# Mutating a helical minibinder against ZapA

The starting design is a 73-residue minibinder that lays two helices against the cell division protein ZapA from Muribaculaceae.

Target: MADNNKVRIWIQLADANQIALSVNPDEEESYRKAEELVNTLWRKWMNRFKDSSEDVLARVAFQFARLYLEAYGENRQVNDFLTDLNQQLDTLLSEDK

Starting binder: MSKEEKEKVRKVIKELQEESQKDVKRPVRKLVKKKIEQGGNPEKVAELAEKMLEPYLEKIDKKFEKIYKIFLD

The two are predicted to dock like this:
Amino acid sequence: MADNNKVRIWIQLADANQIALSVNPDEEESYRKAEELVNTLWRKWMNRFKDSSEDVLARVAFQFARLYLEAYGENRQVNDFLTDLNQQLDTLLSEDK
Amino acid sequence: MSKEEKEKVRKVIKELQEESQKDVKRPVRKLVKKKIEQGGNPEKVAELAEKMLEPYLEKIDKKFEKIYKIFLD
């Protein structure tokens, strides 16, 4: 029952074997975008580095892990931003009395 | 990268950037509406919210531009 609303997709990263995933239908597009970004960077870096396919893919994975860590702080910061905005708006309403 | 690959990557990154902006803009609009309902002056509430939101959205935009440049370099 946990998978009754999911679709099965296959993705291929670089020239590796396909990976089978069960995903929510509304998330399938984001999986396809991730596949495209990884493969685009991998193809570019295969021309740039004289490494094997797997070693280039490892470089790609490291790059995206670094980007994730940078973005992670931003995602947590949305709540802090909203809290700060709420406090400033409350101050504004108090001053307009 | 070919022209076609650049366009595909730019489209994907632009869509992600737009989603990130929506995740901030939507709750800001809810806060603005709530403060106006609480008696806040609509022009002053909207002006403060926009002044705080604009630099935050700019930070998001600069981050996605940095990501796109990884593919160009």
């Amino acid at each position: 029952m946990a998978d009754n609303n999911k679709v099965r997709i296959w993705i291929q990263l670089a020239d590796a074997n396909q990976i089978a995933l069960s995903v929510n239908p509304d998330e399938e597009e984001s999986y396809r975008k991730a596949e495209e970004l990884v493969n685009t960077l991998w193809r570019k870096w295969m021309n740039r580095f004289k490494d094997s396919s797997e070693d280039v893919l490892a470089r790609v994975a490291f790059q995206f892990a670094r980007l994730y860590l940078e973005a992670y702080g931003e995602n947590r910061q949305v709540n802090d931003f909203l809290t700060d905005l709420n406090q400033q708006l409350d101050t504004l309403l108090s001053e307009d009395k | 990268m070919s022209k076609e690959e650049k366009e595909k990557v730019r489209k994907v990154i632009k869509e992600l950037q737009e989603e990130s902006q929506k995740d901030v803009k939507r709750p800001v609009r809810k806060l603005v509406k709530k403060k106006i309902e609480q008696g806040g002056n609509p022009e002053k509430v909207a002006e403060l919210a926009e002044k705080m939101l604009e630099p935050y959205l700019e930070k998001i935009d600069k981050k996605f531009e940095k990501i796109y440049k990884i593919f160009l370099d």

Binder V9, V12, I70 and F71 cover a patch around target L37, T40 and L41. Binder V28, L31, L48, M52 and Y56 line the target helix carrying F81, L85 and L89, with salt bridges along the margins.

All structures and binding changes here are computed, not measured. Each round mutates the parent, the best design so far. Mutated residues are the binder's, and their contact partners are the target's.

## K59R/L72V

K59 grazes target Q77, and L72 grazes target K44. Which way does predicted affinity move with K59R/L72V?

It stays put, and the parent is kept. R59 hydrogen-bonds to Q77, while V72 remains peripheral. An exposed hydrogen bond probably gains little over one to water.

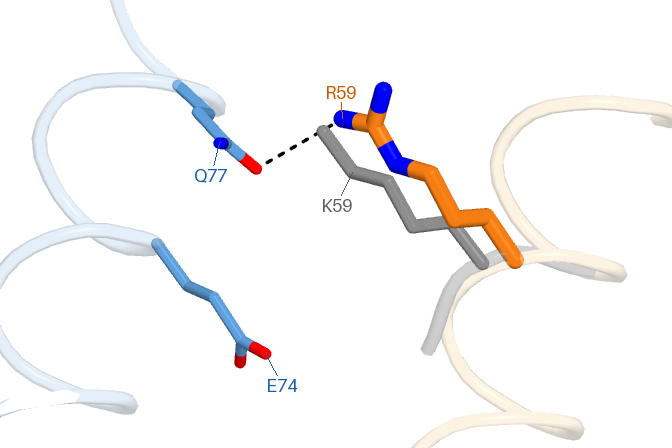
K59R beside target E74 and Q77, with the old side chain gray, the new one orange and target residues blue. The close-ups each come from a single predicted structure, whose polar contacts are dashed; the text counts only contacts that most of the models share.

## E15Y/V28I/L31A

E15 forms a salt bridge with target K33, V28 rests on L85, and L31 on L85 and N86. Does E15Y/V28I/L31A raise, lower or preserve modelled binding?

It lowers it. Y15 lies against K33 without pairing charges, and I28 adds F81, but A31 hardly reaches its partners. Binder K35 also loses its hydrogen bond to target N86. The missing bridge and thinner packing are both plausible causes.

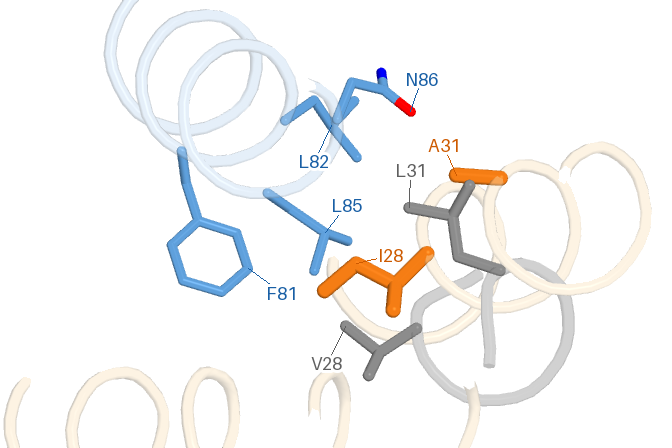
V28I and L31A with target F81, L82, L85 and N86.

## V12L/K66R

V12 sits against target K33 and L37, while K66 has no lasting partner. Does V12L/K66R compromise predicted binding?

No, it matches the parent. L12 covers the same residues and R66 only brushes E70, so these conservative swaps seem to add little.

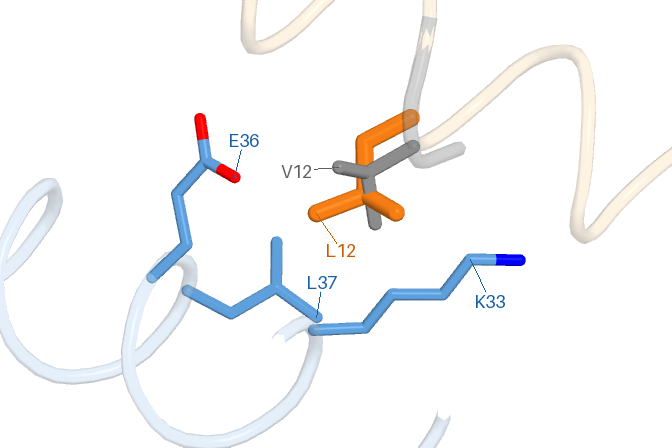
V12L with target K33, E36 and L37.

## K8R/K59E

K8 leans on target E36, and K59 skims Q77. Is K8R/K59E expected to bind at least as well as the parent?

Yes, about equally, so the parent stays. R8 bridges to E36 but also nears the positive R43, which may offset the gain. E59 has no steady contact, and binder M1 leaves target T40.

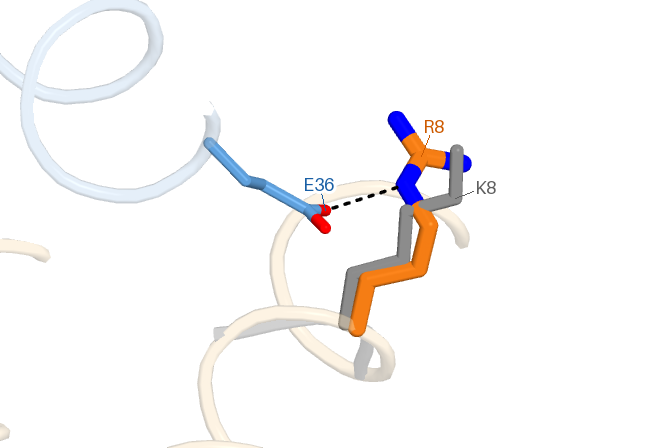
K8R with target E36.

## P27Q/M52K/Y56R

P27 touches target L82, and M52 spans F81, D84, L85 and Q88. Y56 lies on V78 and F81, hydrogen-bonding to the V78 backbone. Does P27Q/M52K/Y56R give ZapA a stronger predicted partner?

Yes, and it becomes the parent. Q27 keeps L82, K52 retains F81 and L85 while hydrogen-bonding to Q88, and R56 bridges to E74 while lying along Q77 and F81. Long, positively charged side chains may suit this acidic stretch, their stems covering hydrophobic surface. Removing proline could also steady the helix, but no mutation can be credited alone.

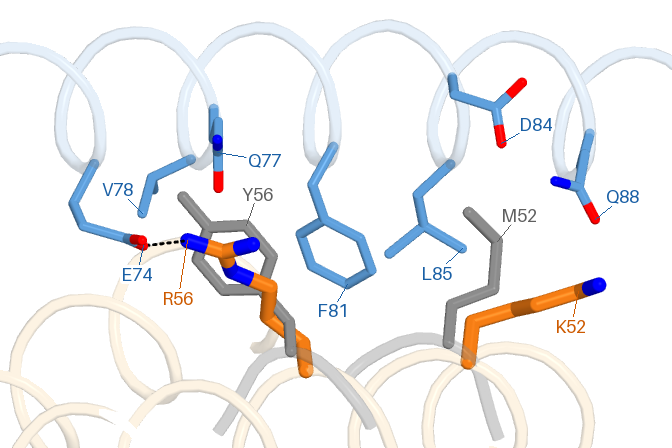
M52K and Y56R with target E74, Q77, V78, F81, D84, L85 and Q88.

## K8R/Q38V/R56Q

K8 rests on target E36, Q38 grazes D90 and L93, and R56 engages E74, Q77 and F81. Where does K8R/Q38V/R56Q take the computed affinity?

Nowhere much, and the parent stands. R8 bridges to E36, and V38 just reaches L93. Q56 keeps F81 and trades the E74 bridge for a hydrogen bond to Q77. That bridge appears dispensable, or else R8 compensates.

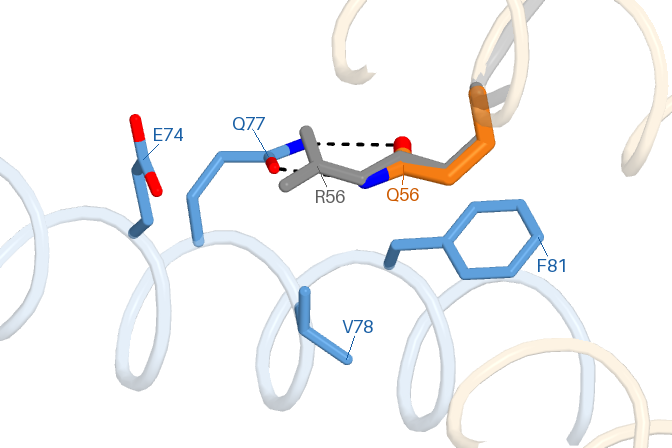
R56Q with target E74, Q77, V78 and F81.

## E5R/E15H/R56K

E5, E15 and R56 form salt bridges with target R43, K33 and E74, respectively. Consider E5R/E15H/R56K: is predicted binding raised, lowered or preserved?

It is lowered. R5 finds E36 but faces the like charge of R43, and H15 scarcely meets K33. Since K56 keeps the E74 bridge, the lost glutamates are the likelier cause.

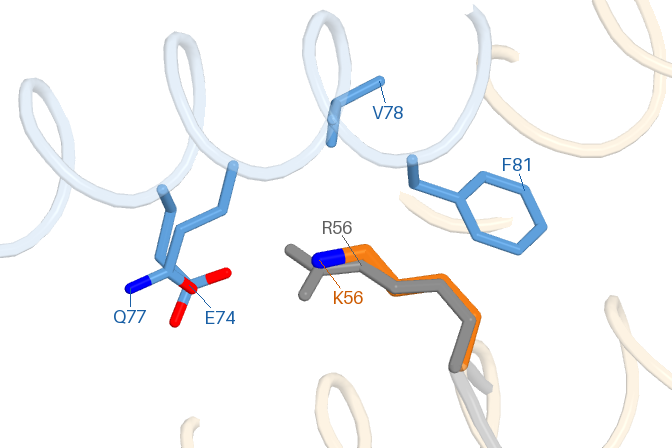
R56K with target E74, Q77, V78 and F81.

## L48M/R56F/I70T

L48 nestles among target Q88, L89 and L92, and R56 pairs with E74. I70 contacts L41 and Q63, and its backbone hydrogen-bonds to target K44. Does L48M/R56F/I70T compromise modelled binding?

Yes, it does. M48 keeps the same neighbours, and F56 covers Q77, V78 and F81 but offers no polar group. T70 hydrogen-bonds to Q63 instead of K44, bringing a hydroxyl near the hydrophobic L41. Either change in polarity could be responsible.

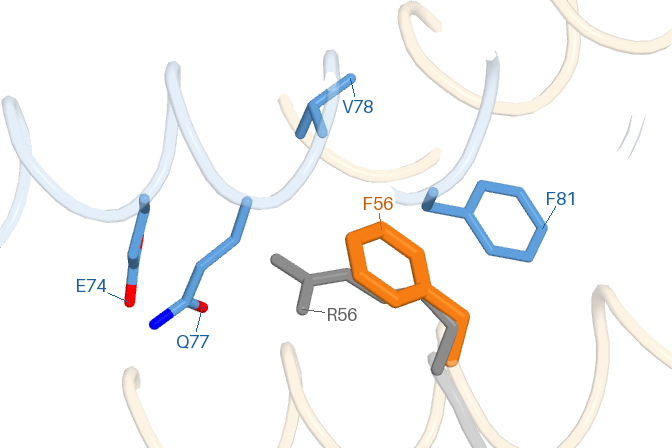
R56F with target E74, Q77, V78 and F81.

## K8L/F71Y/L72F

K8 touches target E36, F71 fits against L37, L41 and F64, and L72 skims target K44. Does K8L/F71Y/L72F at least equal the parent's predicted affinity?

No, it falls short, and the binder shifts position. L8 moves onto T40 and L41, Y71 ends up on L67, and F72 has no stable partner. Binder E5 loses its bridge to target R43. Perhaps the hydrophobic patch rejects tyrosine's hydroxyl, or L8 competes for it.

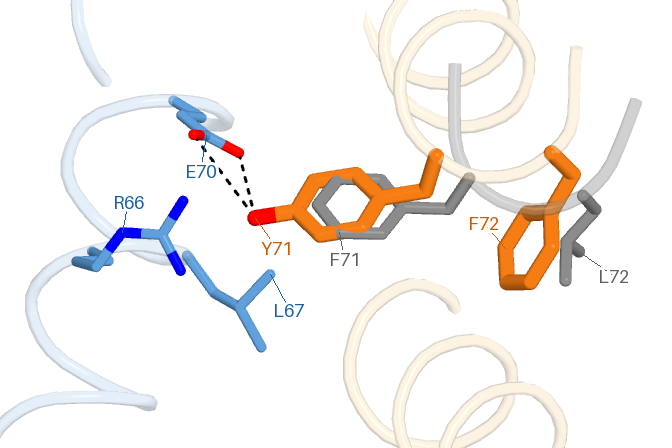
F71Y and L72F with target R66, L67 and E70, the old binder overlaid on the new pose.

## K8R/K63F

K8 lies against target E36, and K63 forms a salt bridge with E74. Is ZapA expected to hold the K8R/K63F variant more tightly than the parent?

Yes, far more tightly, and both mutations carry forward. R8 bridges to E36, while F63 spreads over E70, A71 and E74. Earlier variants containing K8R were neutral, which points to F63, although it is never tested alone. Its ring probably covers the small A71 and the glutamate stems, while binder R56 still pairs with E74.

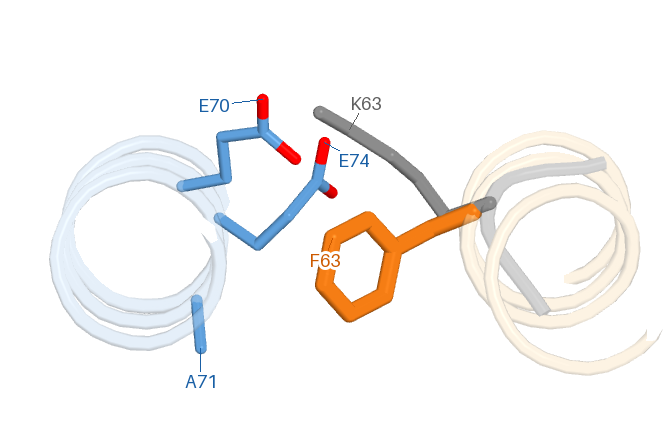
K63F with target E70, A71 and E74.

## V28I/R56E/I70V

V28 contacts target F81 and L85, R56 pairs with E74, and I70 reaches L41, Q63 and L67. In which direction does V28I/R56E/I70V move predicted affinity?

Downward. I28 keeps its partners, the shorter V70 loses L67, and E56 puts a negative charge beside E74. That repulsion is the most plausible cause.

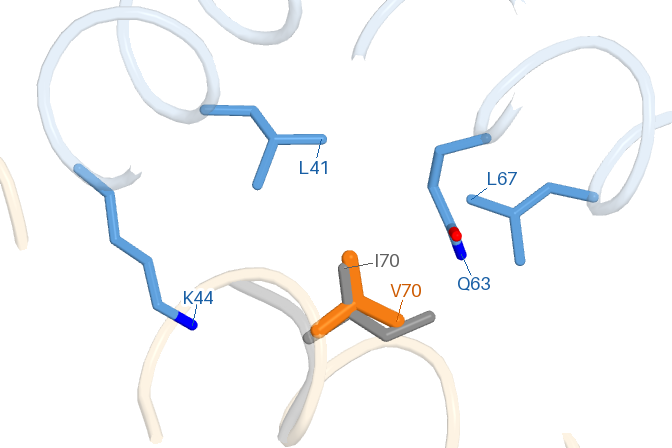
I70V with target L41, K44, Q63 and L67.

## Q27P/K44R/D73N

Q27 touches target L82, binder K44 bridges to D96, and D73 grazes target K44. Does Q27P/K44R/D73N raise, lower or preserve computed binding?

It lowers it. P27 keeps L82, R44 keeps the bridge and adds L92, and N73 stays marginal. These contacts don't explain the drop. Proline may disturb the helix, and elsewhere binder V24 and F63 lose touch with target V78 and E74, respectively.

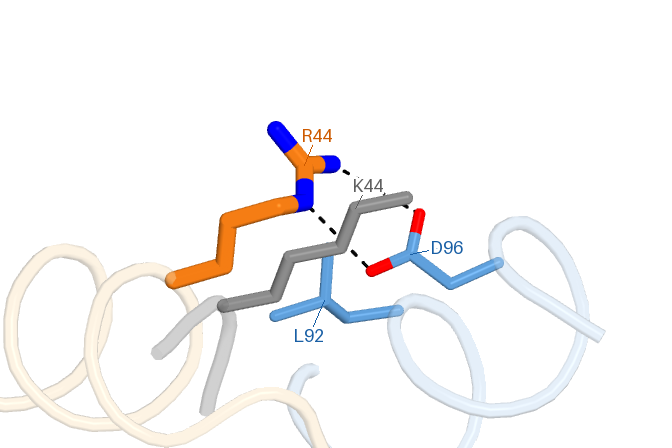
Binder K44R with target L92 and D96.

## K33I/E37A

Neither K33 nor E37 of the binder contacts the target steadily. Does K33I/E37A cost any predicted affinity?

No, it matches the parent, which is kept. Both replacements also stay clear of the interface, presumably explaining the tolerance.

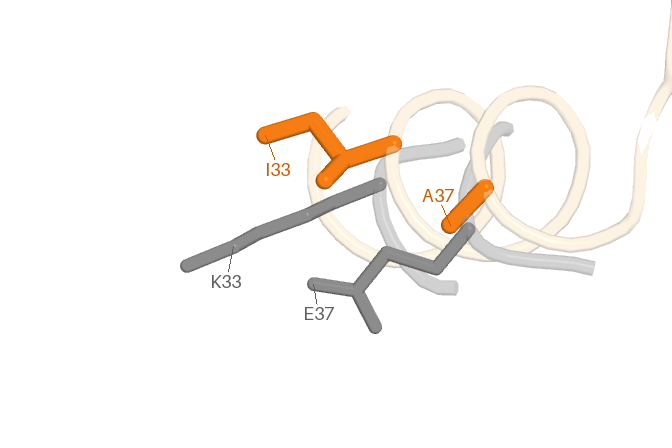
Binder K33I and E37A, with no target residue close enough to draw.

## V28L/A49S

V28 rests on target F81 and L85, and A49 brushes L85. Can V28L/A49S meet the parent's standard of modelled binding?

Yes, without surpassing it, so neither mutation is kept. L28 has the same partners, and S49 only skims L85 and L89. Extra bulk at 28 seems to find nothing new to cover.

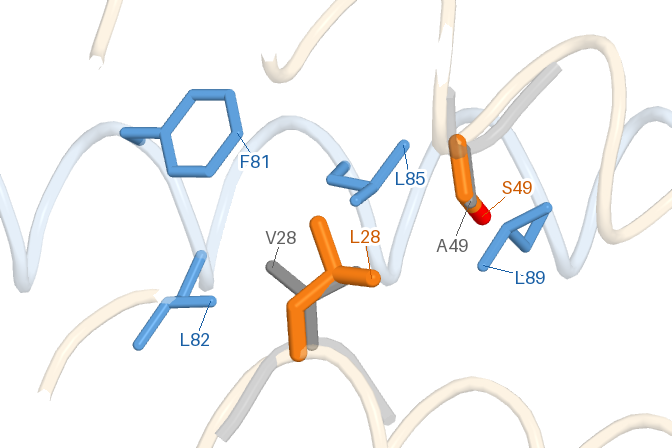
V28L and A49S with target F81, L82, L85 and L89.

## V12I/L48F

V12 contacts target K33 and L37, while L48 contacts Q88, L89 and L92. As a predicted partner for ZapA, how does V12I/L48F compare with the parent?

It is stronger and becomes the new parent. I12 adds E36 and F48 adds L85, although binder K52 lets go of target Q88. Larger hydrophobic side chains probably fill the interface better, but their separate contributions are unknown.

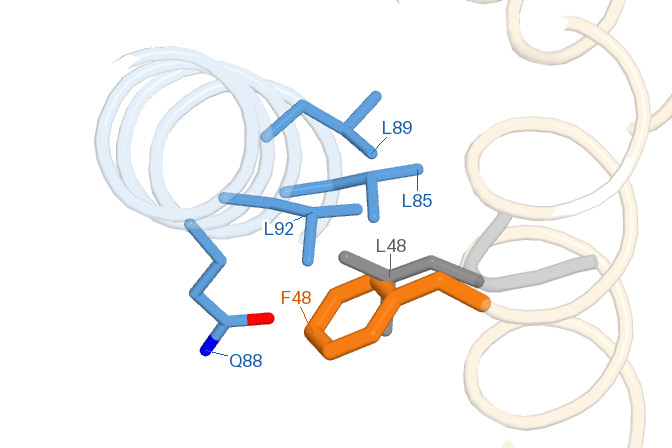
L48F with target L85, Q88, L89 and L92.

## L31I/I70V/D73N

L31 lies on target L85 and N86, I70 meets L41, Q63 and L67, and D73 skims target K44 and R48. Which way does expected affinity go with L31I/I70V/D73N?

It holds level, and the parent remains. I31 trades L85 for L82, V70 gives up L67, and N73 hydrogen-bonds to target K44. Barring compensation, this suggests that I70V and D73N contribute little to the earlier declines.

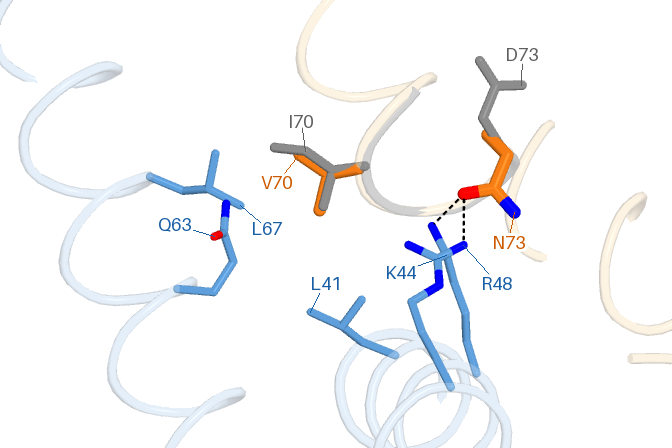
I70V and D73N with target L41, K44, R48, Q63 and L67.

## Q21H/A46T

Q21 and A46 have no consistent target contacts. Does Q21H/A46T raise, lower or preserve predicted binding?

It preserves it, and the parent is retained. H21 and T46 likewise find no partner, so the interface probably changes little.

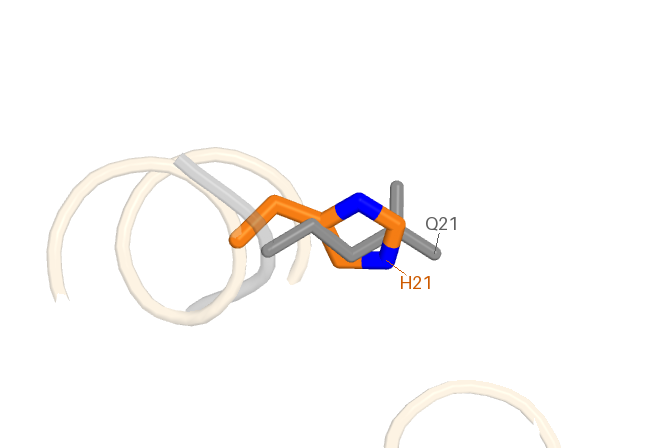
Q21H, with no target residue near enough to show.

## What ZapA wants from a binder

The best design carries K8R/V12I/P27Q/L48F/M52K/Y56R/K63F. Its modelled interface is confident, and it is predicted to bind far better than the start.

Final binder: MSKEEKERVRKIIKELQEESQKDVKRQVRKLVKKKIEQGGNPEKVAEFAEKKLEPRLEKIDKFFEKIYKIFLD

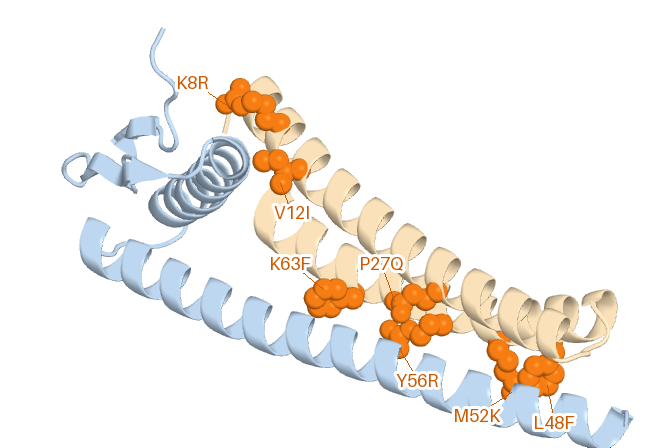
The final complex, with the target pale blue, the binder pale orange and side chains that differ from the start as orange spheres.

The predictions favor broad hydrophobic coverage. That means binder F63 over target E70, A71 and E74, binder F48 over target L85, L89 and L92, and binder I12 and F71 around target L37. Medium-sized aliphatic side chains suit binder positions 28, 31 and 70. Near target F81, long side chains with polar tips, such as binder K52 and R56, fare well.

Around the edges, they favor complementary charges: binder E5 and E15 facing target R43 and K33, and binder R8, K35, K44 and R56 facing target E36, D90, D96 and E74. Added peripheral hydrogen bonds bring little by themselves.

Changes to avoid, though each is seen only alongside others, are removing the binder's glutamates at 5 or 15, restoring proline at 27, shrinking 31 to alanine, placing glutamate or phenylalanine at 56, and introducing hydroxyls at 70 or 71.